Designing a minibinder against a bacterial peptidoglycan binding-like domain

The exposed edge of a β-strand poses two chemical problems at once. Its backbone amides and carbonyls need hydrogen-bond partners when water is displaced, while its nonpolar side chains need a complementary surface to cover them. The target here, a bacterial peptidoglycan binding-like domain-containing protein, offered such an edge, flanked by loops bearing aromatic, polar and charged groups.

Target sequence: MTHFDDFAQCDYFSENSAQTLRAIGWLSNAKAFPTGPIDSKTFSKLKELLNAPWQPVVFAGVHNCDLCQFDPPCGHVNLFVPNGSIIFVCPELIVHYIAAHHYRPPHDFLSAVKDCPNTRTMQYKKRLLESGGRTLLPKAG

Starting sequence of the 74-residue minibinder: NYSEKDLVEVLQRLADEGWPRGTADDFVAAVEKELGHRFSPRFRLALRLAHETLARNFENGDPYIIKVDLDPDQ

Predicted starting complex, target first:
């Protein structure tokens, strides 16, 4: 089970990107997490961004919710949300964590989600590169 | 026997050869055939999901790398 504290540097995708990435929503049943409501428009935007998001790293692997009593959902894709000099990265399960377990993501993440272009647009790629996203590309170096 | 490196190399090669344009079933079967190994049901699911993402990357011309994050036999 992969877990990161919110805002932790994230080395899950590559060593080279760890300094740029900040983990959001990599929850575990072993660690407390913030709860509370979030704005419905922001939640809808997050779900939209997670529809076929850009994936520079393709994992042969799945993540299951360990918070569920039975029939845990699983996730496979991840969302990279540029935020100036860093990039937030969340698992697809974040939607389930919010809806089913009342997870309340940090304010800075939710703000970045509201401003994030669709991941399959030129605008998104530009913001990603401006936020240090070059390290996510296969031939960084 | 195969190593994780062998698995990644097979996955990468089949992806580069255009297998993402085919079905997920064919992709999984091709990986098993190349390694001479039958994977767990959970890992076969992981490969089907990876195929789905690879298919989108192929359609969009997006570069990618492949990593393994699950024991293929668990």
């Amino acid at each position: 089970m992969t877990h990161f504290d919110d805002f932790a540097q994230c080395d899950y995708f590559s060593e080279n990107s760890a300094q740029t990435l900040r983990a959001i929503g990599w929850l575990s049943n072993a660690k407390a997490f913030p709860t509370g409501p979030i704005d419905s428009k922001t939640f809808s935007k997050l779900k939209e961004l997670l529809n076929a998001p850009w994936q520079p790293v393709v994992f042969a692997g799945v993540h299951n919710c360990d918070l569920c009593q039975f029939d845990p959902p699983c996730g496979h894709v991840n969302l990279f949300v540029p935020n100036g000099s860093i990039i937030f990265v969340c698992p697809e399960l974040i939607v389930h964590y919010i809806a089913a377990h009342h997870y309340r993501p940090p304010h800075d993440f939710l703000s970045a989600v509201k401003d994030c272009p669709n991941t399959r647009t030129m605008q998104y790629k530009k913001r990603l590169l401006e936020s240090g996203g070059r390290t996510l590309l296969p031939k960084a170096g | 026997n195969y190593s994780e490196k062998d698995l990644v190399e097979v996955l990468q090669r089949l992806a580069d050869e255009g297998w993402p344009r085919g079905t997920a079933d064919d992709f999984v079967a091709a990986v098993e055939k190349e390694l001479g190994h039958r994977f767990s049901p959970r890992f076969r699911l992981a490969l089907r999901l990876a195929h789905e993402t690879l298919a989108r990357n192929f359609e969009n011309g997006d570069p990618y790398i492949i990593k393994v994050d699950l024991d293929p036999d668990q």

All structures and outcomes here were computed, and none was measured. In the starting model, binder Ile65, Lys67 and Asp69 paired their backbones with target Pro56, Val58 and Ala60, and the binder's third helix lay across the same segment. Each trial added mutations to the best design so far, called the incumbent, and was compared with it. Mutations always refer to the binder.

Trial 1 combined p.Leu49Gln, p.Ala50Leu, p.Thr53Lys and p.Pro63Phe. Leu49 had rested on target His76, Ala50 had grazed the target strand, Thr53 had met target Gln55 and Val58, and Pro63 had touched target Pro138. Against the incumbent, the set was predicted to leave a far poorer binder. No reliable bound structure emerged, so crowding by the larger helix side chains was only a possible explanation.

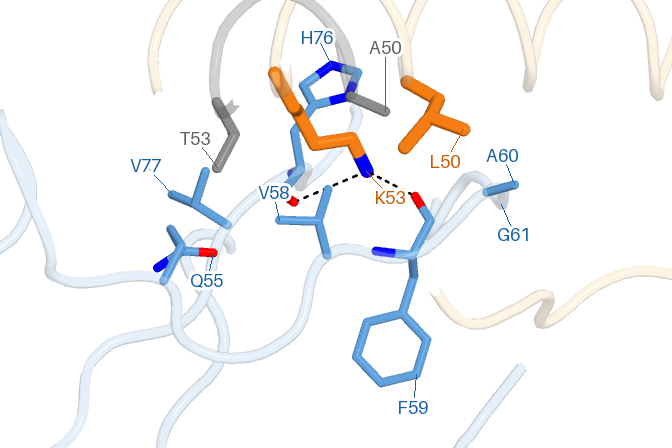
Binder mutations p.Thr53Lys and p.Ala50Leu, with old side chains in gray, new ones in orange, and target residues including Gln55, Val58 and His76 in blue. Here and below, any dashes link polar atoms that lie close in one sampled model; a bond that most other predictions lack is treated as absent in the text.

Trial 2 made p.Phe43Tyr, p.Leu54Phe, p.Arg56Ala and p.Asp62Ser. The original residues had lain against target Ala60, Val58, Ala52 and Trp54, respectively, and Asp62 had also formed a salt bridge with target Lys125. With these mutations, the prediction went, binding would probably be severely compromised. The complex could not be modelled with confidence. Serine cannot supply the lost charge, but any of the four changes might have been responsible.

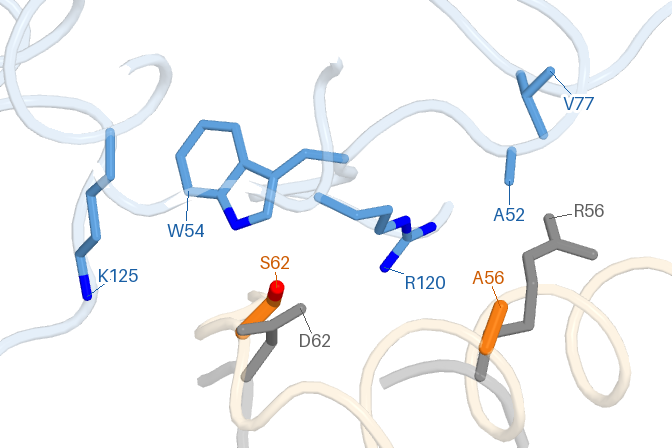
Binder mutations p.Asp62Ser and p.Arg56Ala, with target Ala52, Trp54, Arg120 and Lys125.

Trial 3 introduced p.Ala50Trp, p.Arg56Trp, p.Asp62Val and p.Val68Trp. Ala50 and Val68 had only brushed the target strand, while Arg56 had touched target Ala52 and Asp62 target Trp54 and Lys125. In the calculation, the set appeared to compromise binding greatly. The binder's placement was uncertain, and three added indole rings may have been more than the interface could accommodate.

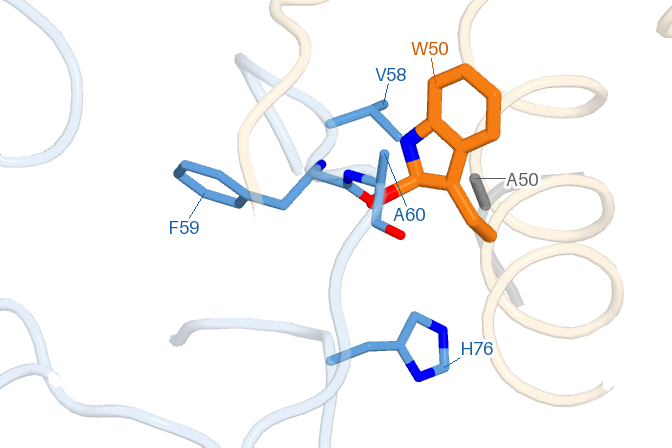
Binder mutation p.Ala50Trp, with target Val58, Phe59, Ala60 and His76.

Trial 4 comprised p.Ala46Gly, p.Arg56Ala, p.Pro63Glu and p.Lys67Leu. The first three positions had touched target Gly61, Ala52 and Pro138. The Lys67 side chain had stretched across target Val57 and Phe59 to hydrogen-bond with the backbone of target Tyr12 and Phe13. This variant was expected to grip the target far worse. It gave no dependable structure, although leucine clearly lacks the amino group that made those bonds.

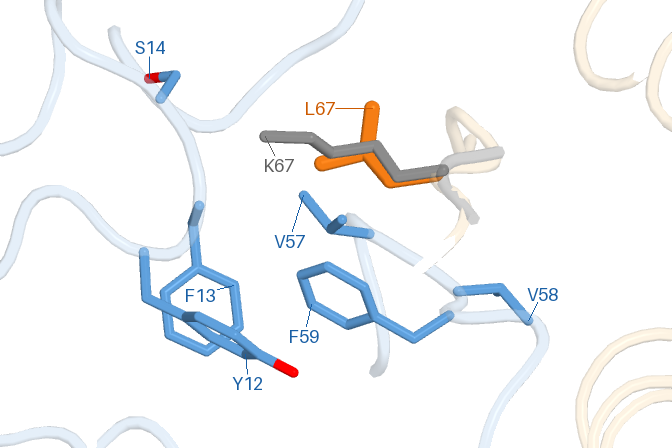
Binder mutation p.Lys67Leu, with target Tyr12, Phe13, Val57 and Phe59.

Trial 5 joined p.Ala46Leu, p.Arg56Trp, p.Pro63Met and p.Ile65Val. The first three again altered contacts with target Gly61, Ala52 and Pro138, and Ile65 had leaned on target Val57 and Pro138. The result was predicted to be a much poorer binder than the incumbent. Without a trustworthy model of the complex, the cause remained open.

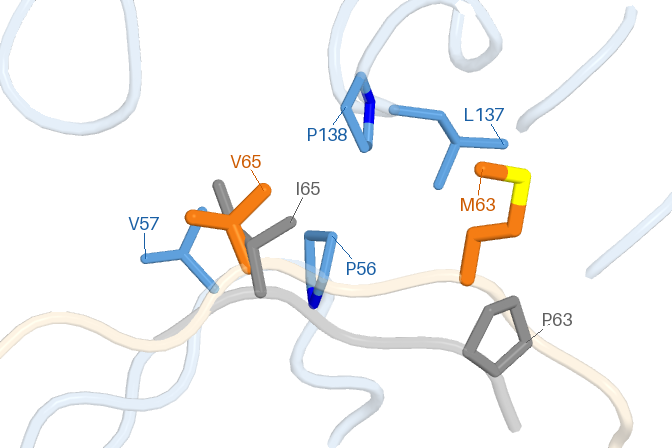
Binder mutations p.Ile65Val and p.Pro63Met, with target Pro56, Val57 and Pro138.

Trial 6 made p.Ala46Ser, p.Asp62Ala, p.Pro63Gly and p.Ile65Val, at positions that had collectively touched target Gly61, Trp54, Lys125, Pro138 and Val57. If these were made, binding was expected to suffer greatly. Ser46 still met target Gly61, but Ala62 had no lasting contact, Gly63 only skimmed the target, and Val65 kept its backbone pairing while losing target Val57. The missing salt bridge and a more flexible loop were plausible causes.

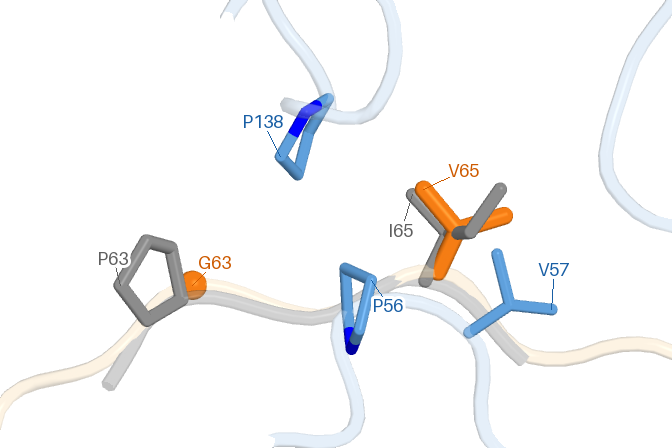
Binder mutations p.Ile65Val and p.Pro63Gly, with target Pro56, Val57 and Pro138.

Trial 7, still built on the starting design, introduced p.Val31Thr, p.Thr53Val, p.Ile65Thr and p.Leu70Ile. Val31 had made no lasting contact, Thr53 had met target Gln55 and Val58, Ile65 had touched target Val57 and Pro138, and Leu70 had grazed target Ala60 and Gly61. By computation, the set appeared to boost binding, and all four mutations entered the incumbent. Val53 kept the same neighbours, Thr65 retained its backbone bonds and target Pro138 but lost Val57, and Ile70 settled on target Gly61. Binder Glu52 also gained a hydrogen bond to target His76. Exchanging a hydroxyl for a methyl beside target Val58 may have made burial easier, though no mutation was tested alone.

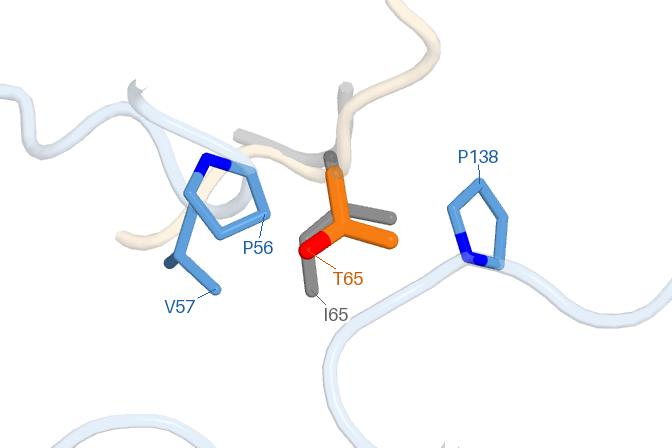
Binder mutation p.Ile65Thr, with target Pro56, Val57 and Pro138.

Trial 8 combined p.Ala50Phe, p.Arg56Glu, p.Asn57Gln and p.Tyr64Phe. Ala50 and Tyr64 had made only glancing contacts, Arg56 had touched target Ala52, and Asn57 had hydrogen-bonded to the backbone of target Gln55. With these changes, the binder was predicted to grip the target worse. Both phenylalanines lay against the target around Val58, Glu56 formed a salt bridge with target Arg120, and Gln57 kept the backbone bond. However, binder Glu52 lost target His76, suggesting that the new contacts came at the cost of the helix's fit.

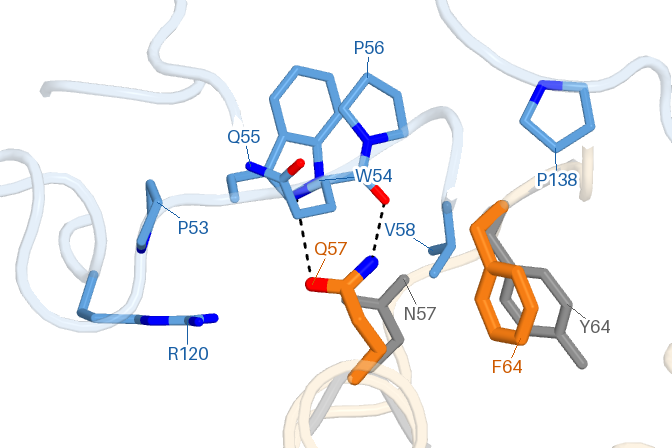
Binder mutations p.Tyr64Phe and p.Asn57Gln, with target Gln55, Pro56 and Val58.

Trial 9 comprised p.Leu47Val, p.Leu49Phe, p.Asp62Glu and p.Asp69Glu. Leu47 had brushed target Ala60, Leu49 had covered target His76, and Asp62 had met target Trp54 and Lys125. Asp69 had hydrogen-bonded to target Tyr12, His63 and the Gly61 backbone. Against the incumbent, these mutations were predicted to leave a far poorer binder. Phe49 spread onto target Val62 and Cys74, and Glu62 added a salt bridge to target Arg120 but left Trp54. Glu69 lost the His63 and Gly61 bonds. Both acids kept their charge, so their extra length may have mattered.

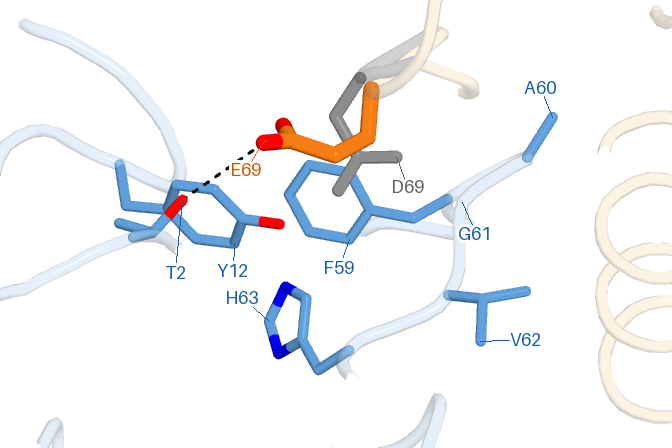
Binder mutation p.Asp69Glu, with target Tyr12, Ala60, Gly61 and His63.

Trial 10 made p.Ser3Thr, p.Glu17Ala, p.Phe43Thr and p.Val53Pro. Ser3 and Glu17 had lain outside the interface, Phe43 had touched target Ala60, and Val53 had met target Gln55 and Val58. Were these made, binding would probably be compromised, according to the model. Pro53 kept both neighbours, Thr43 lost its contact, and binder Glu52 and Ile70 parted from target His76 and Gly61. Proline lacks the amide hydrogen that a helix needs, making it a reasonable but unproven suspect.

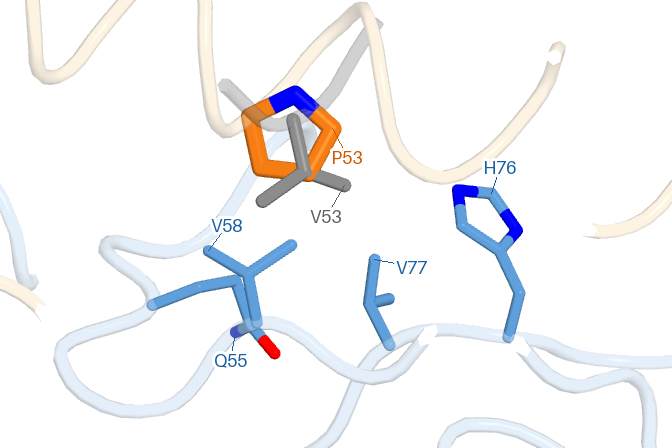
Binder mutation p.Val53Pro, with target Gln55, Val58, His76 and Val77.

Trial 11 introduced p.Ala46Gly, p.Glu52Gln, p.Arg56Met and p.Asp69Glu. The first three positions had engaged target Gly61, His76 and Ala52, and Asp69 had bonded to target Tyr12, Gly61 and His63. In the calculation, the set appeared to weaken binding greatly. Met56 still reached target Ala52, but Gly46 and Gln52 made only faint contacts, and Glu69 again lost the Gly61 bond. Several small losses may have added up.

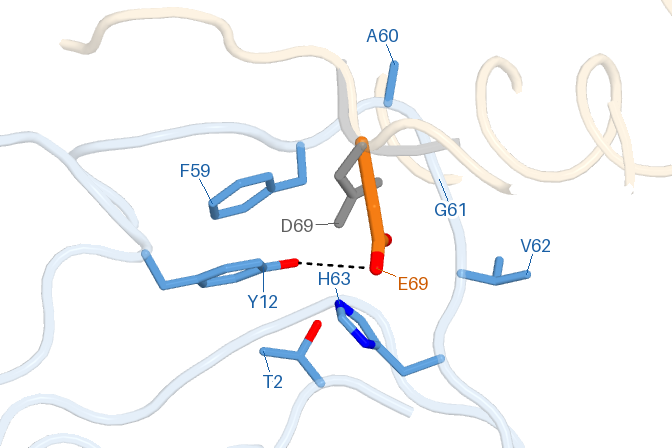
Binder mutation p.Asp69Glu, with target Tyr12, Phe59, Gly61 and His63.

Trial 12 paired p.Pro63Phe with p.Thr65Met, replacing two residues that had rested on target Pro138. The variant was predicted to hold the target far less well. Phe63 kept that contact, whereas Met65 retained only its backbone pairing. Hydrogen bonds from binder Glu52 to target His76 and from binder Lys67 to target Tyr12 also vanished, so the added bulk may have displaced the binder.

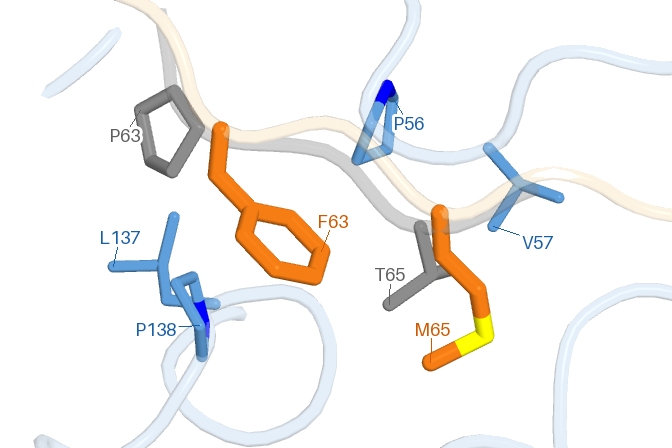
Binder mutations p.Thr65Met and p.Pro63Phe, with target Pro56, Val57, Leu137 and Pro138.

Trial 13 made p.Leu49Ile and p.Asn57Thr. Leu49 had covered target His76, and Asn57 had bonded to the backbone of target Gln55. The pair was predicted to leave a much poorer binder. Ile49 still touched His76, but Thr57 lost its hydrogen bond, as did binder Glu52. Threonine was probably too short, and two more β-branched residues may also have strained the helix.

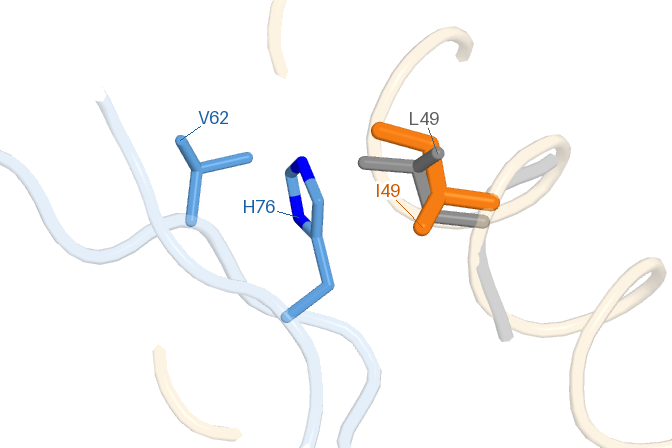
Binder mutation p.Leu49Ile, with target Val62 and His76.

Trial 14 combined p.Arg42Phe, p.Arg56Glu, p.Val68Thr and p.Asp69Val. Arg42 had skimmed target Val62 and Asn64, Arg56 had touched target Ala52, Val68 had brushed target Ala60, and Asp69 had held its hydrogen-bond network. With these in place, binding was expected to be badly compromised. Phe42 lay on target Val62 and Glu56 paired with target Arg120, but Val69 kept only a contact with target Phe59. The loss of all its hydrogen bonds, even the backbone pairing with target Ala60, likely outweighed those gains.

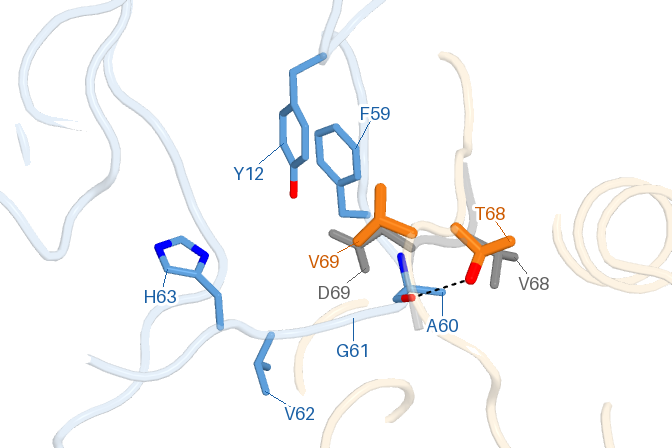
Binder mutations p.Asp69Val and p.Val68Thr, with target Tyr12, Phe59, Ala60 and His63.

Trial 15 comprised p.Ser3Thr, p.Val10Ala, p.Glu17Ala and p.Pro63Thr. Only Pro63 had steadily touched the target, at Pro138. By computation, the set appeared to boost binding, and the variant became the incumbent. Thr63 preserved that contact, and binder Tyr64 came to rest on target Pro56. Replacing proline may have let the loop settle, although the distant mutations could also have contributed.

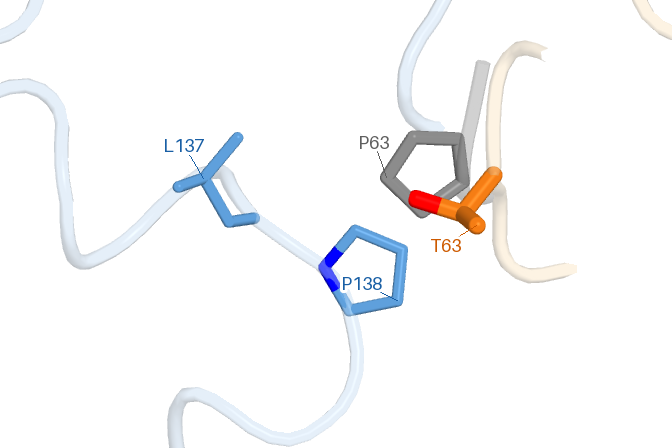
Binder mutation p.Pro63Thr, with target Leu137 and Pro138.

Trial 16 introduced p.Asn57Gln and p.Asn60His. Asn57 had bonded to the backbone of target Gln55, and Asn60 had scarcely reached target Arg120. This binder was predicted to grip the target far worse. Gln57 kept its bond and His60 gained one to target Arg120, while binder Tyr64 lost target Pro56. These contacts did not readily explain so large a decline.

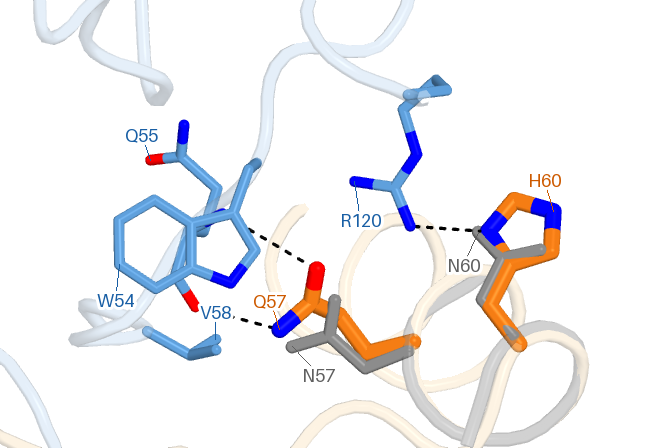
Binder mutations p.Asn57Gln and p.Asn60His, with target Trp54, Gln55 and Arg120.

Trial 17 paired p.Glu4Lys with p.Phe43Thr. Glu4 had lain outside the interface, and Phe43 had touched target Ala60. Against the incumbent, the pair was predicted to leave a better binder, and both mutations were kept. Neither new residue made a lasting contact, but binder Ala50 closed onto target Ala60 and binder Lys67 bonded to the backbone of target Phe13, while binder Ile70 left target Gly61. Removing the ring may have let the helix sit closer. The same Ala50 contact had accompanied p.Phe43Thr in trial 10, where proline perhaps masked any benefit.

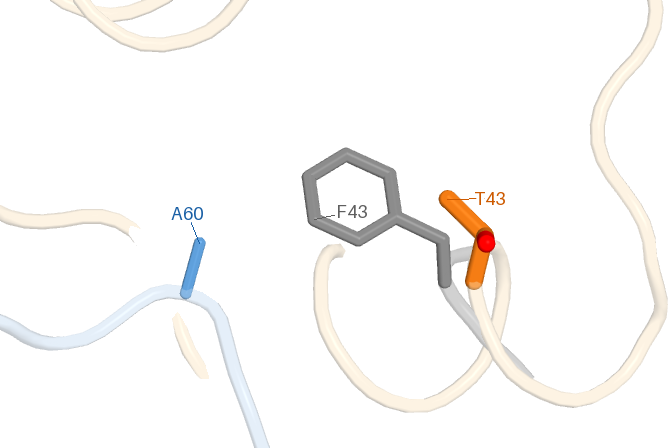
Binder mutation p.Phe43Thr, with target Ala60.

The best design overall carried the mutations of trials 7, 15 and 17. Its interface was modelled with confidence, and it was predicted to bind far better than the starting design.

Final sequence: NYTKKDLVEALQRLADAGWPRGTADDFVAATEKELGHRFSPRTRLALRLAHEVLARNFENGDTYTIKVDIDPDQ

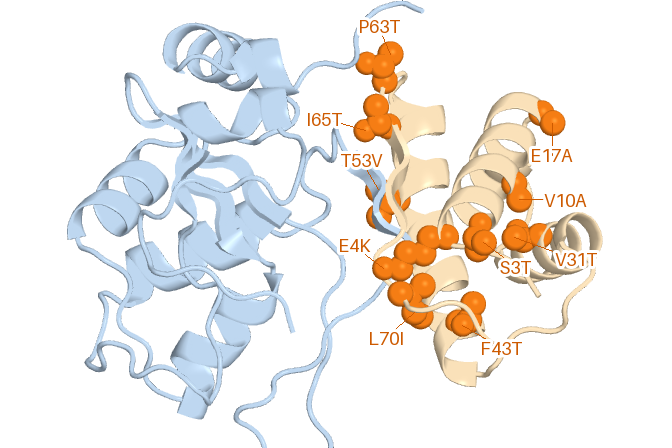
The final complex, with the target in pale blue, the binder in pale orange and side chains that differ from the start as orange spheres.

The predictions favored a binder that paired the backbones of residues 65, 67 and 69 with the target's strand edge. The preferred side chains were threonine at 63 and 65 beside target Pro138, lysine at 67 reaching the backbone of target Tyr12 and Phe13, and a short aspartate at 69 bonding to target Tyr12. Along the helix, they favored small alanines at 46 and 50 over target Gly61 and Ala60, leucine at 49 on target His76, and aliphatic Val53 and Leu54 over target Val58. Binder Arg42, Glu52 and Asn57 bordered this patch with hydrogen bonds, and Arg56 lay on target Ala52.

Because mutations always came in groups, the cautions remained inferences. The predictions argued against bulk at binder positions 46 and 50, proline within the helix, replacing Arg56 or Lys67, and changing the length or charge of Asn57, Asp62 or Asp69, although Asp62 was no longer among the final contacts. Extra contacts often accompanied poorer predicted binding, so a close fit that preserved the existing hydrogen bonds appeared to matter more than covering additional surface.